Engineer: The target is a DUF3842 family protein from Clostridia: MKDKKLIVVIDAQGGGLGKALVEKLKGKISDAGILALGTNAVATSAMKKAGADQYATGENAIIFNAGRADIIVGGIGIISANSMMGEITPKIAETVSSSSAMKVLIPVGKCNICIPGTEKYSLQELIDMAVKNITDFLNKSEGCDLL

The starting design is a 77-residue minibinder: SELLRKLDRADTSESKARFAEELYAYGAERPDEGRLLQSYALDLIVGAEYYREDVGDEAAFRAYFDRYARFIRRVLA

Predicted starting complex, target first:
Amino acid sequence: MKDKKLIVVIDAQGGGLGKALVEKLKGKISDAGILALGTNAVATSAMKKAGADQYATGENAIIFNAGRADIIVGGIGIISANSMMGEITPKIAETVSSSSAMKVLIPVGKCNICIPGTEKYSLQELIDMAVKNITDFLNKSEGCDLL
Amino acid sequence: SELLRKLDRADTSESKARFAEELYAYGAERPDEGRLLQSYALDLIVGAEYYREDVGDEAAFRAYFDRYARFIRRVLA
Repeated sequence: MKDKKLIVVIDAQGGGLGKALVEKLKGKISDAGILALGTNAVATSAMKKAGADQYATGENAIIFNAGRADIIVGGIGIISANSMMGEITPKIAETVSSSSAMKVLIPVGKCNICIPGTEKYSLQELIDMAVKNITDFLNKSEGCDLL
Repeated sequence: SELLRKLDRADTSESKARFAEELYAYGAERPDEGRLLQSYALDLIVGAEYYREDVGDEAAFRAYFDRYARFIRRVLA
């Protein structure tokens, strides 16, 4: 019996991006768990309502659970210290970036982070591409590499 | 800009919530700065749902919205 994979969705502030990610993921996957981690109750509530299987709030919840993830998904700011109006603490950023999980990170237009090749994509296109990257990763992790 | 004027005129919870939807649509047309604006808009849409519907505190929503307004204004200016 294979262990079920764990997707961790991290968000802060209002949780709008995290909500959109959870909604899209729930529509595309059935064999992985979704753990939503918000820095605050508003963000966590948004992701819970979107269909996350489990959820928790707070810096320590994020630090504790980041090492358990197979995939961590969210805005690029979750690895950038003091981003999202300071809700992404240096410890959160350090822990998430140091996790062995595959990080799927969406560049939402922060002025100090330029990722060449992404400039022309809308937010929805980036969300769709992130979900595709996650589903592709999960399929490979099921041992479906048949070459 | 017209959207900046709408931001300045949005003085009720209802008009602020409507502005968040308009901001999302505006950002969809502009991949560069538009993604940041859409990120703010998504948060404001969630905030309207959370504070107005779940909590039932219109003043809390207006305060929440106003914290985003200065950042949005800087981008639109």

Where do they meet?

Analyst: The binder's third helix lies across the target's Gly14-Gly15-Gly16 stretch, where a loop enters a helix. Target Val108 and Leu123 flank it on one side, Val42 and Lys49 on the other, and the binder's fourth helix reaches target Met85. All structures and outcomes here are computed predictions, with nothing measured in a lab. Each step edits the template, meaning the best design so far.

Engineer: What does L42F+E49D do?

Analyst: Binder Leu42 rests on target Gly16, and Glu49 forms a salt bridge with target Lys19. The modelled interaction gets much weaker. Phe42 adds target Ala20 and Leu123, Asp49 switches to target Lys49, and binder Arg35 loses a hydrogen bond to the target's Tyr121 backbone. The ring may displace the helix, but either edit could be responsible.

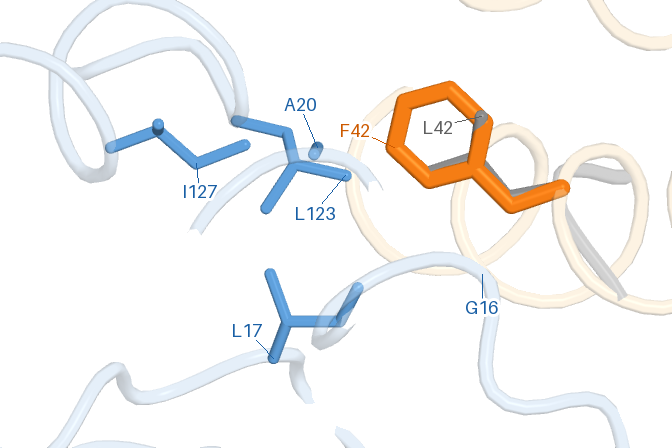
L42F is shown near target Gly16, Ala20 and Leu123, with the old side chain gray, the new one orange and target residues blue. Each close-up shows one of several predicted models, with close polar atoms joined by dashes; the discussion ignores those that don't recur across predictions.

Engineer: And Y50R?

Analyst: Binder Tyr50 lies against target Val42 and Ser45. Predicted binding is about the same, so the template stays. Arg50 keeps only Val42, and hydrogen bonds gained elsewhere, to target Leu123 and Gln124, may offset some lost packing.

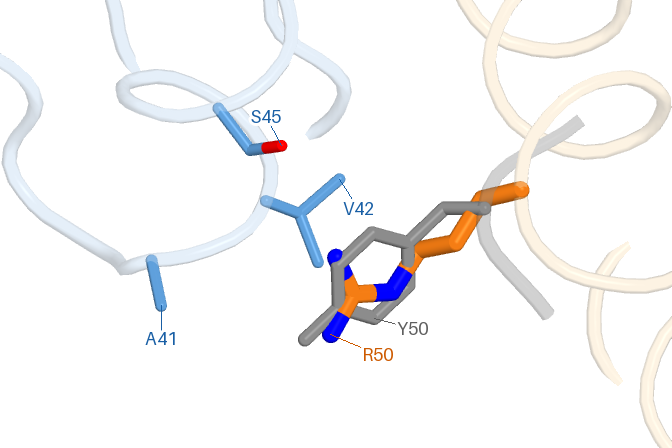
Y50R is shown beside target Ala41, Val42 and Ser45.

Engineer: What about L36A?

Analyst: Binder Leu36 touches target Gly109 and shares a backbone-to-backbone hydrogen bond with target Val108. The prediction is essentially level, and leucine stays. Ala36 keeps that bond while losing Gly109, suggesting that the leucine side chain contributes little.

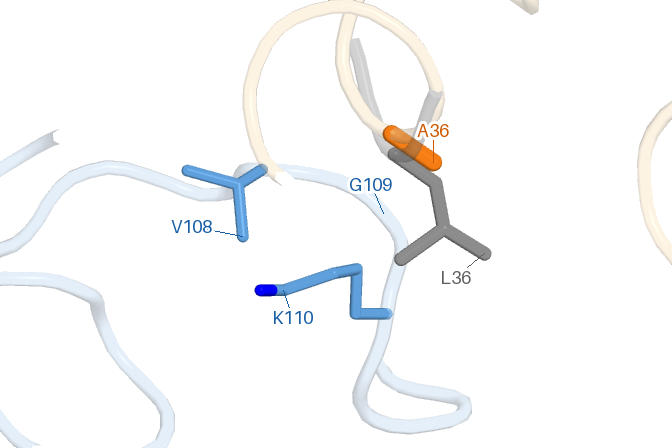
L36A is shown with target Val108, Gly109 and Lys110.

Engineer: And L36Y, at the same position?

Analyst: This replaces the same leucine beside target Val108 and Gly109, and comes out behind in the prediction. Tyr36 touches target Gly109 and Lys110, but the backbone bond is gone, and binder Val46 leaves target Gly14. A bulky ring may keep the helix from seating closely.

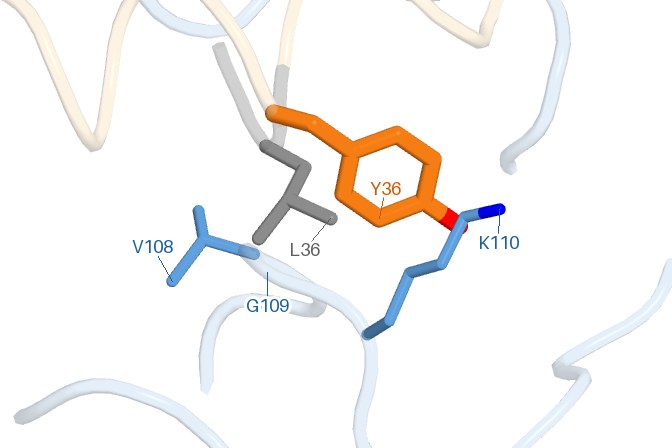
L36Y is shown against target Val108, Gly109 and Lys110.

Engineer: How does Y68F+F71H fare?

Analyst: Binder Tyr68 and Phe71, on the fourth helix, both touch target Met85. The modelled interface improves, and this becomes the template. Both new rings keep Met85, and Phe68 also reaches target Gln13. Shedding the hydroxyl may let that ring settle against the loop, though neither edit is isolated.

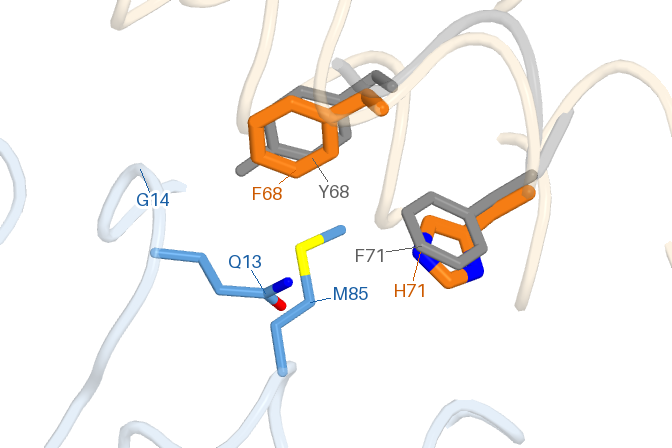
Y68F+F71H is shown around target Gln13, Gly14 and Met85.

Engineer: What happens with E33R+V46A+E58D?

Analyst: Binder Val46 touches target Gly14 and Ala46, while Glu33 in a binder loop and Glu58 on the fourth helix have no lasting contact. Predicted binding is stronger, and all three edits carry forward. The binder's new Ala46 only grazes target Gly14, Val42 and Ala46, and the other two remain unengaged. A smaller side chain might ease the fit, but the contacts don't establish the cause.

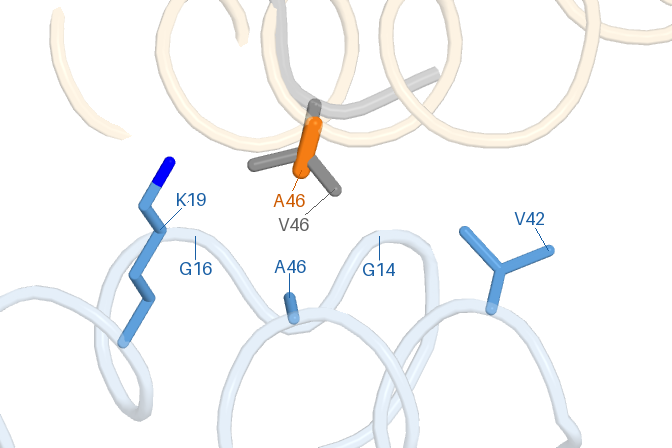
V46A is shown near target Gly14, Val42 and Ala46.

Engineer: What about R35N+L42E+D43Y?

Analyst: Binder Arg35 hydrogen-bonds to the backbone of target Pro107, Thr118 and Tyr121, and Leu42 covers target Gly16. Binder Asp43, though near the like-charged target Asp11, bonds to the backbone of the glycine stretch and pairs with target Lys110. The modelled interface deteriorates sharply. Asn35 and Glu42 hold no steady contact, Tyr43 bonds to target Gln13 instead, and binder Leu36 loses its contacts. Removing both backbone-binding side chains probably matters, though the blame can't be divided.

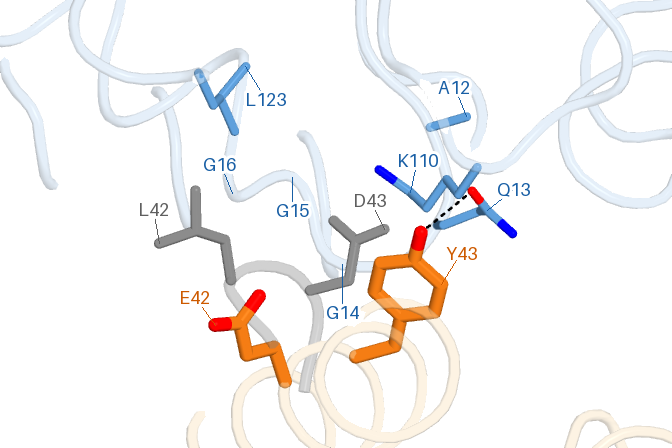
L42E+D43Y is shown with target Gln13, Gly14, Gly16 and Lys110.

Engineer: And R9E?

Analyst: Binder Arg9, on the first helix, has no stable target contact. The prediction hardly moves, and the edit isn't kept. Glu9 has none either, which probably explains why the charge reversal is tolerated.

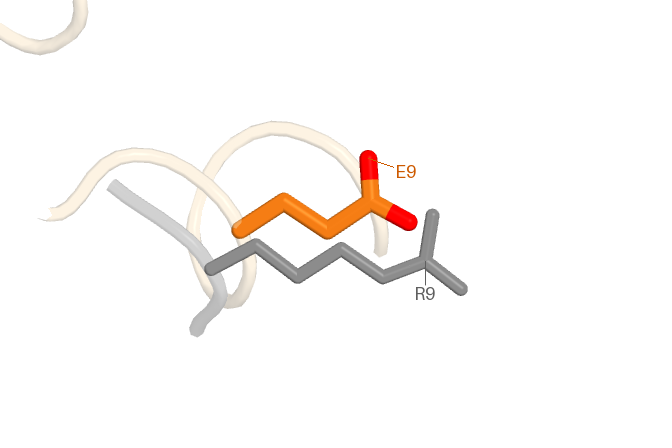
R9E is shown with no target residue near enough to draw.

Engineer: What does L42M do?

Analyst: It replaces the binder leucine over target Gly16. The modelled interaction holds about steady, so leucine remains. Met42 also reaches target Leu17 and Leu123. A flexible hydrophobic chain seems to fit, but its extra contacts bring no evident gain.

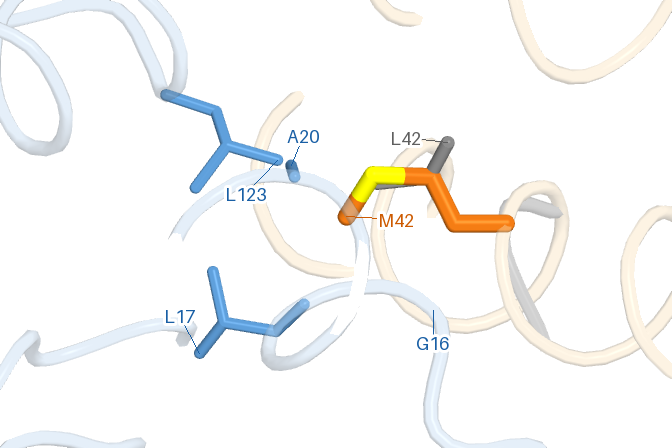
L42M is shown among target Gly16, Leu17 and Leu123.

Engineer: How about L36T+Y40N+A46K?

Analyst: Binder Leu36 bonds to target Val108 and, like binder Tyr40, leans on target Lys110. Binder Ala46 only skims the surface. This step comes out far behind in the prediction. Thr36 keeps just target Gly109, and Asn40 disengages. Lys46 presses against target Lys19, which loses its salt bridge to binder Glu49. Charge repulsion plausibly adds to the cost of the lost contacts.

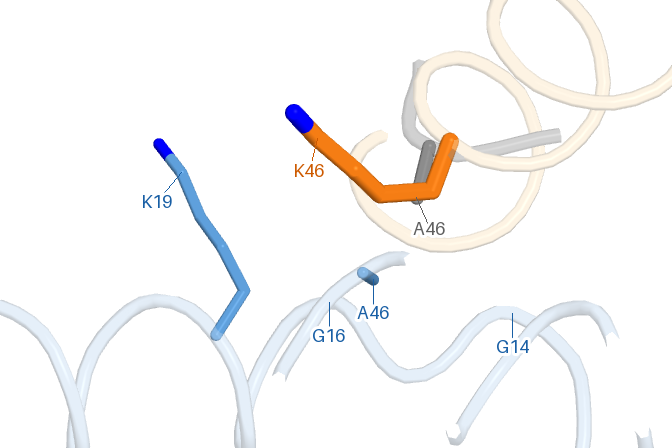
A46K is shown near target Lys19 and Ala46.

Engineer: And Q38K+D43H+Y50M?

Analyst: Binder Gln38 touches target Leu123, Asp43 holds the target's glycine stretch, and Tyr50 covers target Val42 and Ser45. Predicted binding is far weaker. The binder can't be placed reliably, so its new contacts are unknown. Losing the aspartate is a plausible cause, since a carboxylate suits the backbone NH groups at the start of a helix.

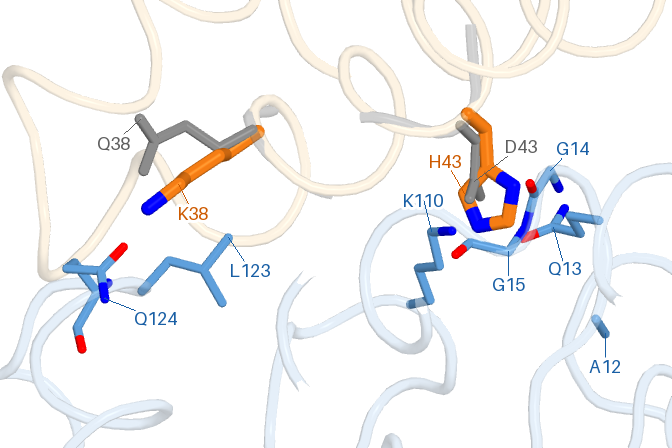
Q38K+D43H is overlaid on the template's pose, near target Gly14, Gly15, Lys110 and Leu123.

Engineer: What comes of D54E+F68S?

Analyst: Binder Asp54 pairs with target Lys49, and Phe68 sits against target Gln13 and Met85. The modelled interaction gets weaker. Glu54 keeps the salt bridge and adds a hydrogen bond to target Ser45, but Ser68 loses the ring's contacts and binder His71 also leaves Met85. That lost packing is the likelier cause.

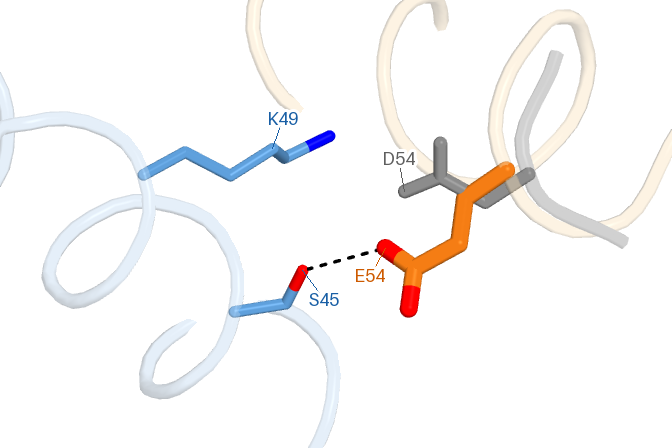
D54E is shown beside target Ser45 and Lys49.

Engineer: What about E49F+Y64F+F68L?

Analyst: Binder Glu49 pairs with target Lys19, Tyr64 hydrogen-bonds to the target's Gly14 backbone, and Phe68 meets target Gln13 and Met85. The prediction is roughly tied, leaving the template unchanged. Phe64 lies against target Gln13 and Gly14, while Phe49 only brushes target Lys49 and Leu68 scarcely reaches the old ring's partners. Gains and losses may cancel.

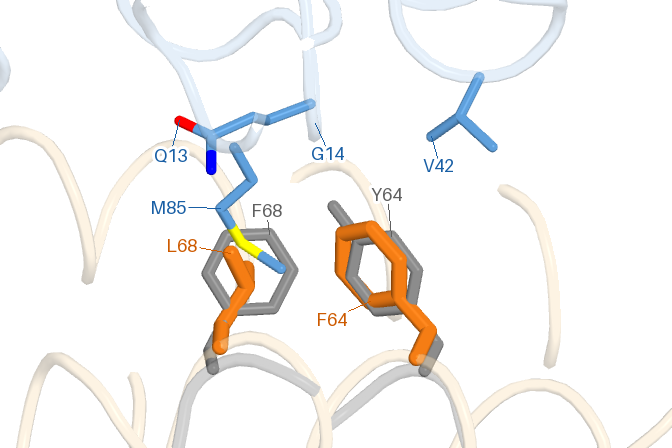
Y64F+F68L is shown with target Gln13, Gly14 and Met85.

Engineer: And Y64F alone?

Analyst: It removes the hydroxyl from binder Tyr64, which bonds to target Gly14. The design comes out ahead in the prediction and becomes the template. Phe64 rests on target Gln13 and Gly14, so plain ring packing seems to suit this spot better than the hydrogen bond. This also suggests that E49F, F68L or both offset that benefit in the previous step.

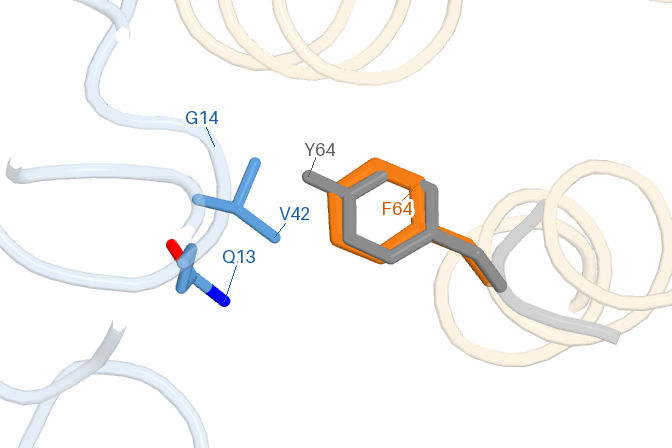
Y64F is shown near target Gln13, Gly14 and Val42.

Engineer: How does D32H+L36I+A46S do?

Analyst: Binder Asp32, in a loop, grazes target Glu119, Leu36 bonds to target Val108, and binder Ala46 skims the glycine stretch. The modelled interface is about as good, and none is kept. His32 has no steady partner, and Ser46 makes only glancing contacts. Ile36 retains target Gly109 and Lys110 without the backbone bond, so losing that bond need not be costly.

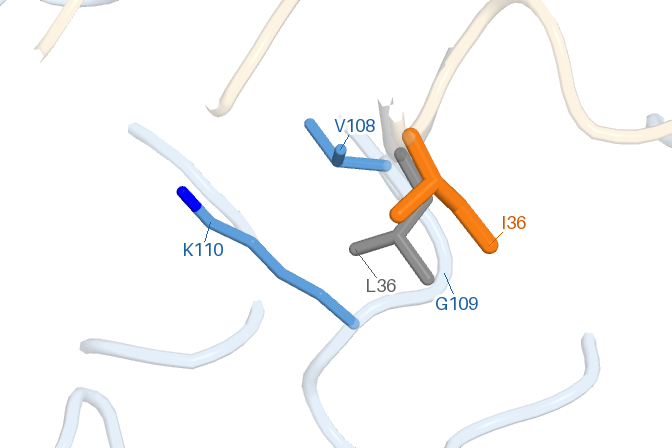
L36I is shown beside target Val108, Gly109 and Lys110.

Engineer: What about R35E+L42F?

Analyst: Besides its backbone bonds, binder Arg35 lies along target Ser122, Leu123 and Leu126, while Leu42 meets target Gly16. Predicted binding is weaker. Glu35 keeps only Leu123, Phe42 again adds target Ala20 and Leu123, and binder Leu36 and Ser39 lose their hold on target Val108. Glutamate can't donate hydrogen bonds to backbone carbonyls, which likely contributes, though the ring may too.

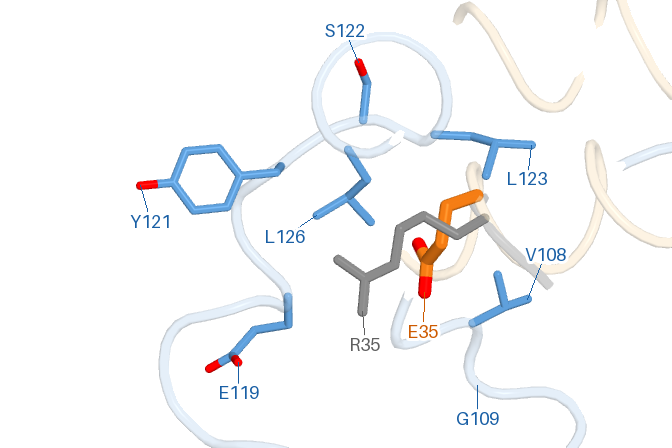
R35E is shown among target Tyr121, Ser122, Leu123 and Leu126.

Engineer: And D43L+Y50I+F64I?

Analyst: Binder Asp43 engages the target's glycines and Lys110, Tyr50 covers target Ala41, Val42 and Ser45, and Phe64 meets target Gln13 and Gly14. The modelled interface deteriorates greatly, with the placement too uncertain to read contacts. Leucine can't supply the aspartate's hydrogen bonds, and losing both rings may compound that.

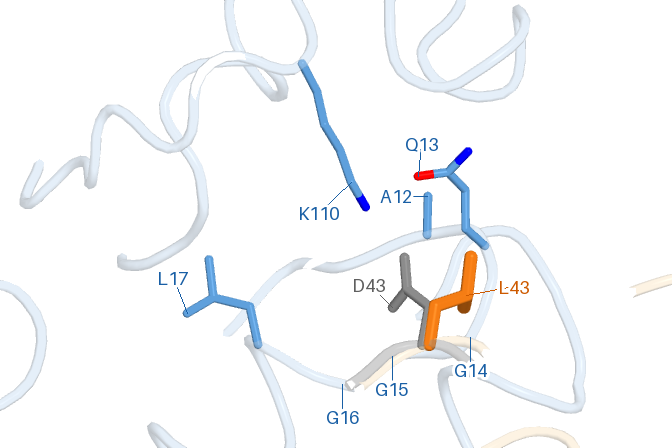
D43L is overlaid on the template's pose, by target Gly14, Gly15, Gly16 and Lys110.

Engineer: Which design is best overall?

Analyst: The one carrying E33R+V46A+E58D+Y64F+Y68F+F71H. It comes out far ahead of the start in the prediction, with a confidently modelled interface: SELLRKLDRADTSESKARFAEELYAYGAERPDRGRLLQSYALDLIAGAEYYREDVGDDAAFRAFFDRFARHIRRVLA

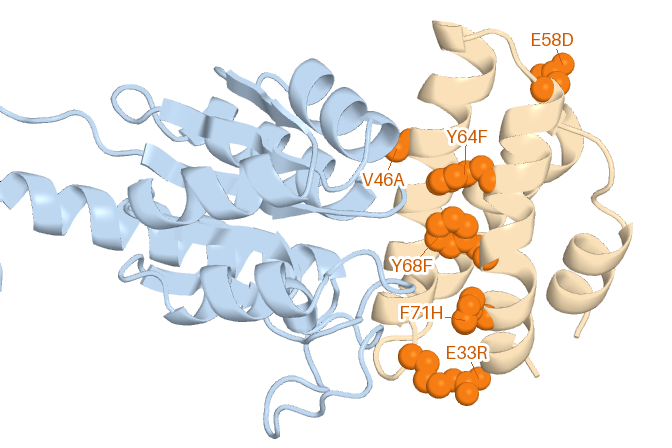
The final complex is shown with the target pale blue, the binder pale orange and side chains that differ from the start as orange spheres.

Engineer: So what does this target want from a binder?

Analyst: The predictions favor a helix that grips exposed target backbone, with Asp43 at the glycine stretch and Arg35 at target Pro107, Thr118 and Tyr121. Every step replacing either falls behind, although always alongside other edits. They also favor binder Phe64 against target Gln13 and Gly14, the one isolated gain, and rings at binder positions 68 and 71 over target Met85. The best design keeps acidic residues at 49 and 54, facing target Lys19 and Lys49.

Elsewhere on the binder, they lean toward a small residue at 46, leucine or methionine at 42, and a small or aliphatic side chain at 36. They disfavor tyrosine at 36 and, less certainly because the edits come in groups, phenylalanine at 42, serine at 68, and lysine at 46 beside the target's Lys19.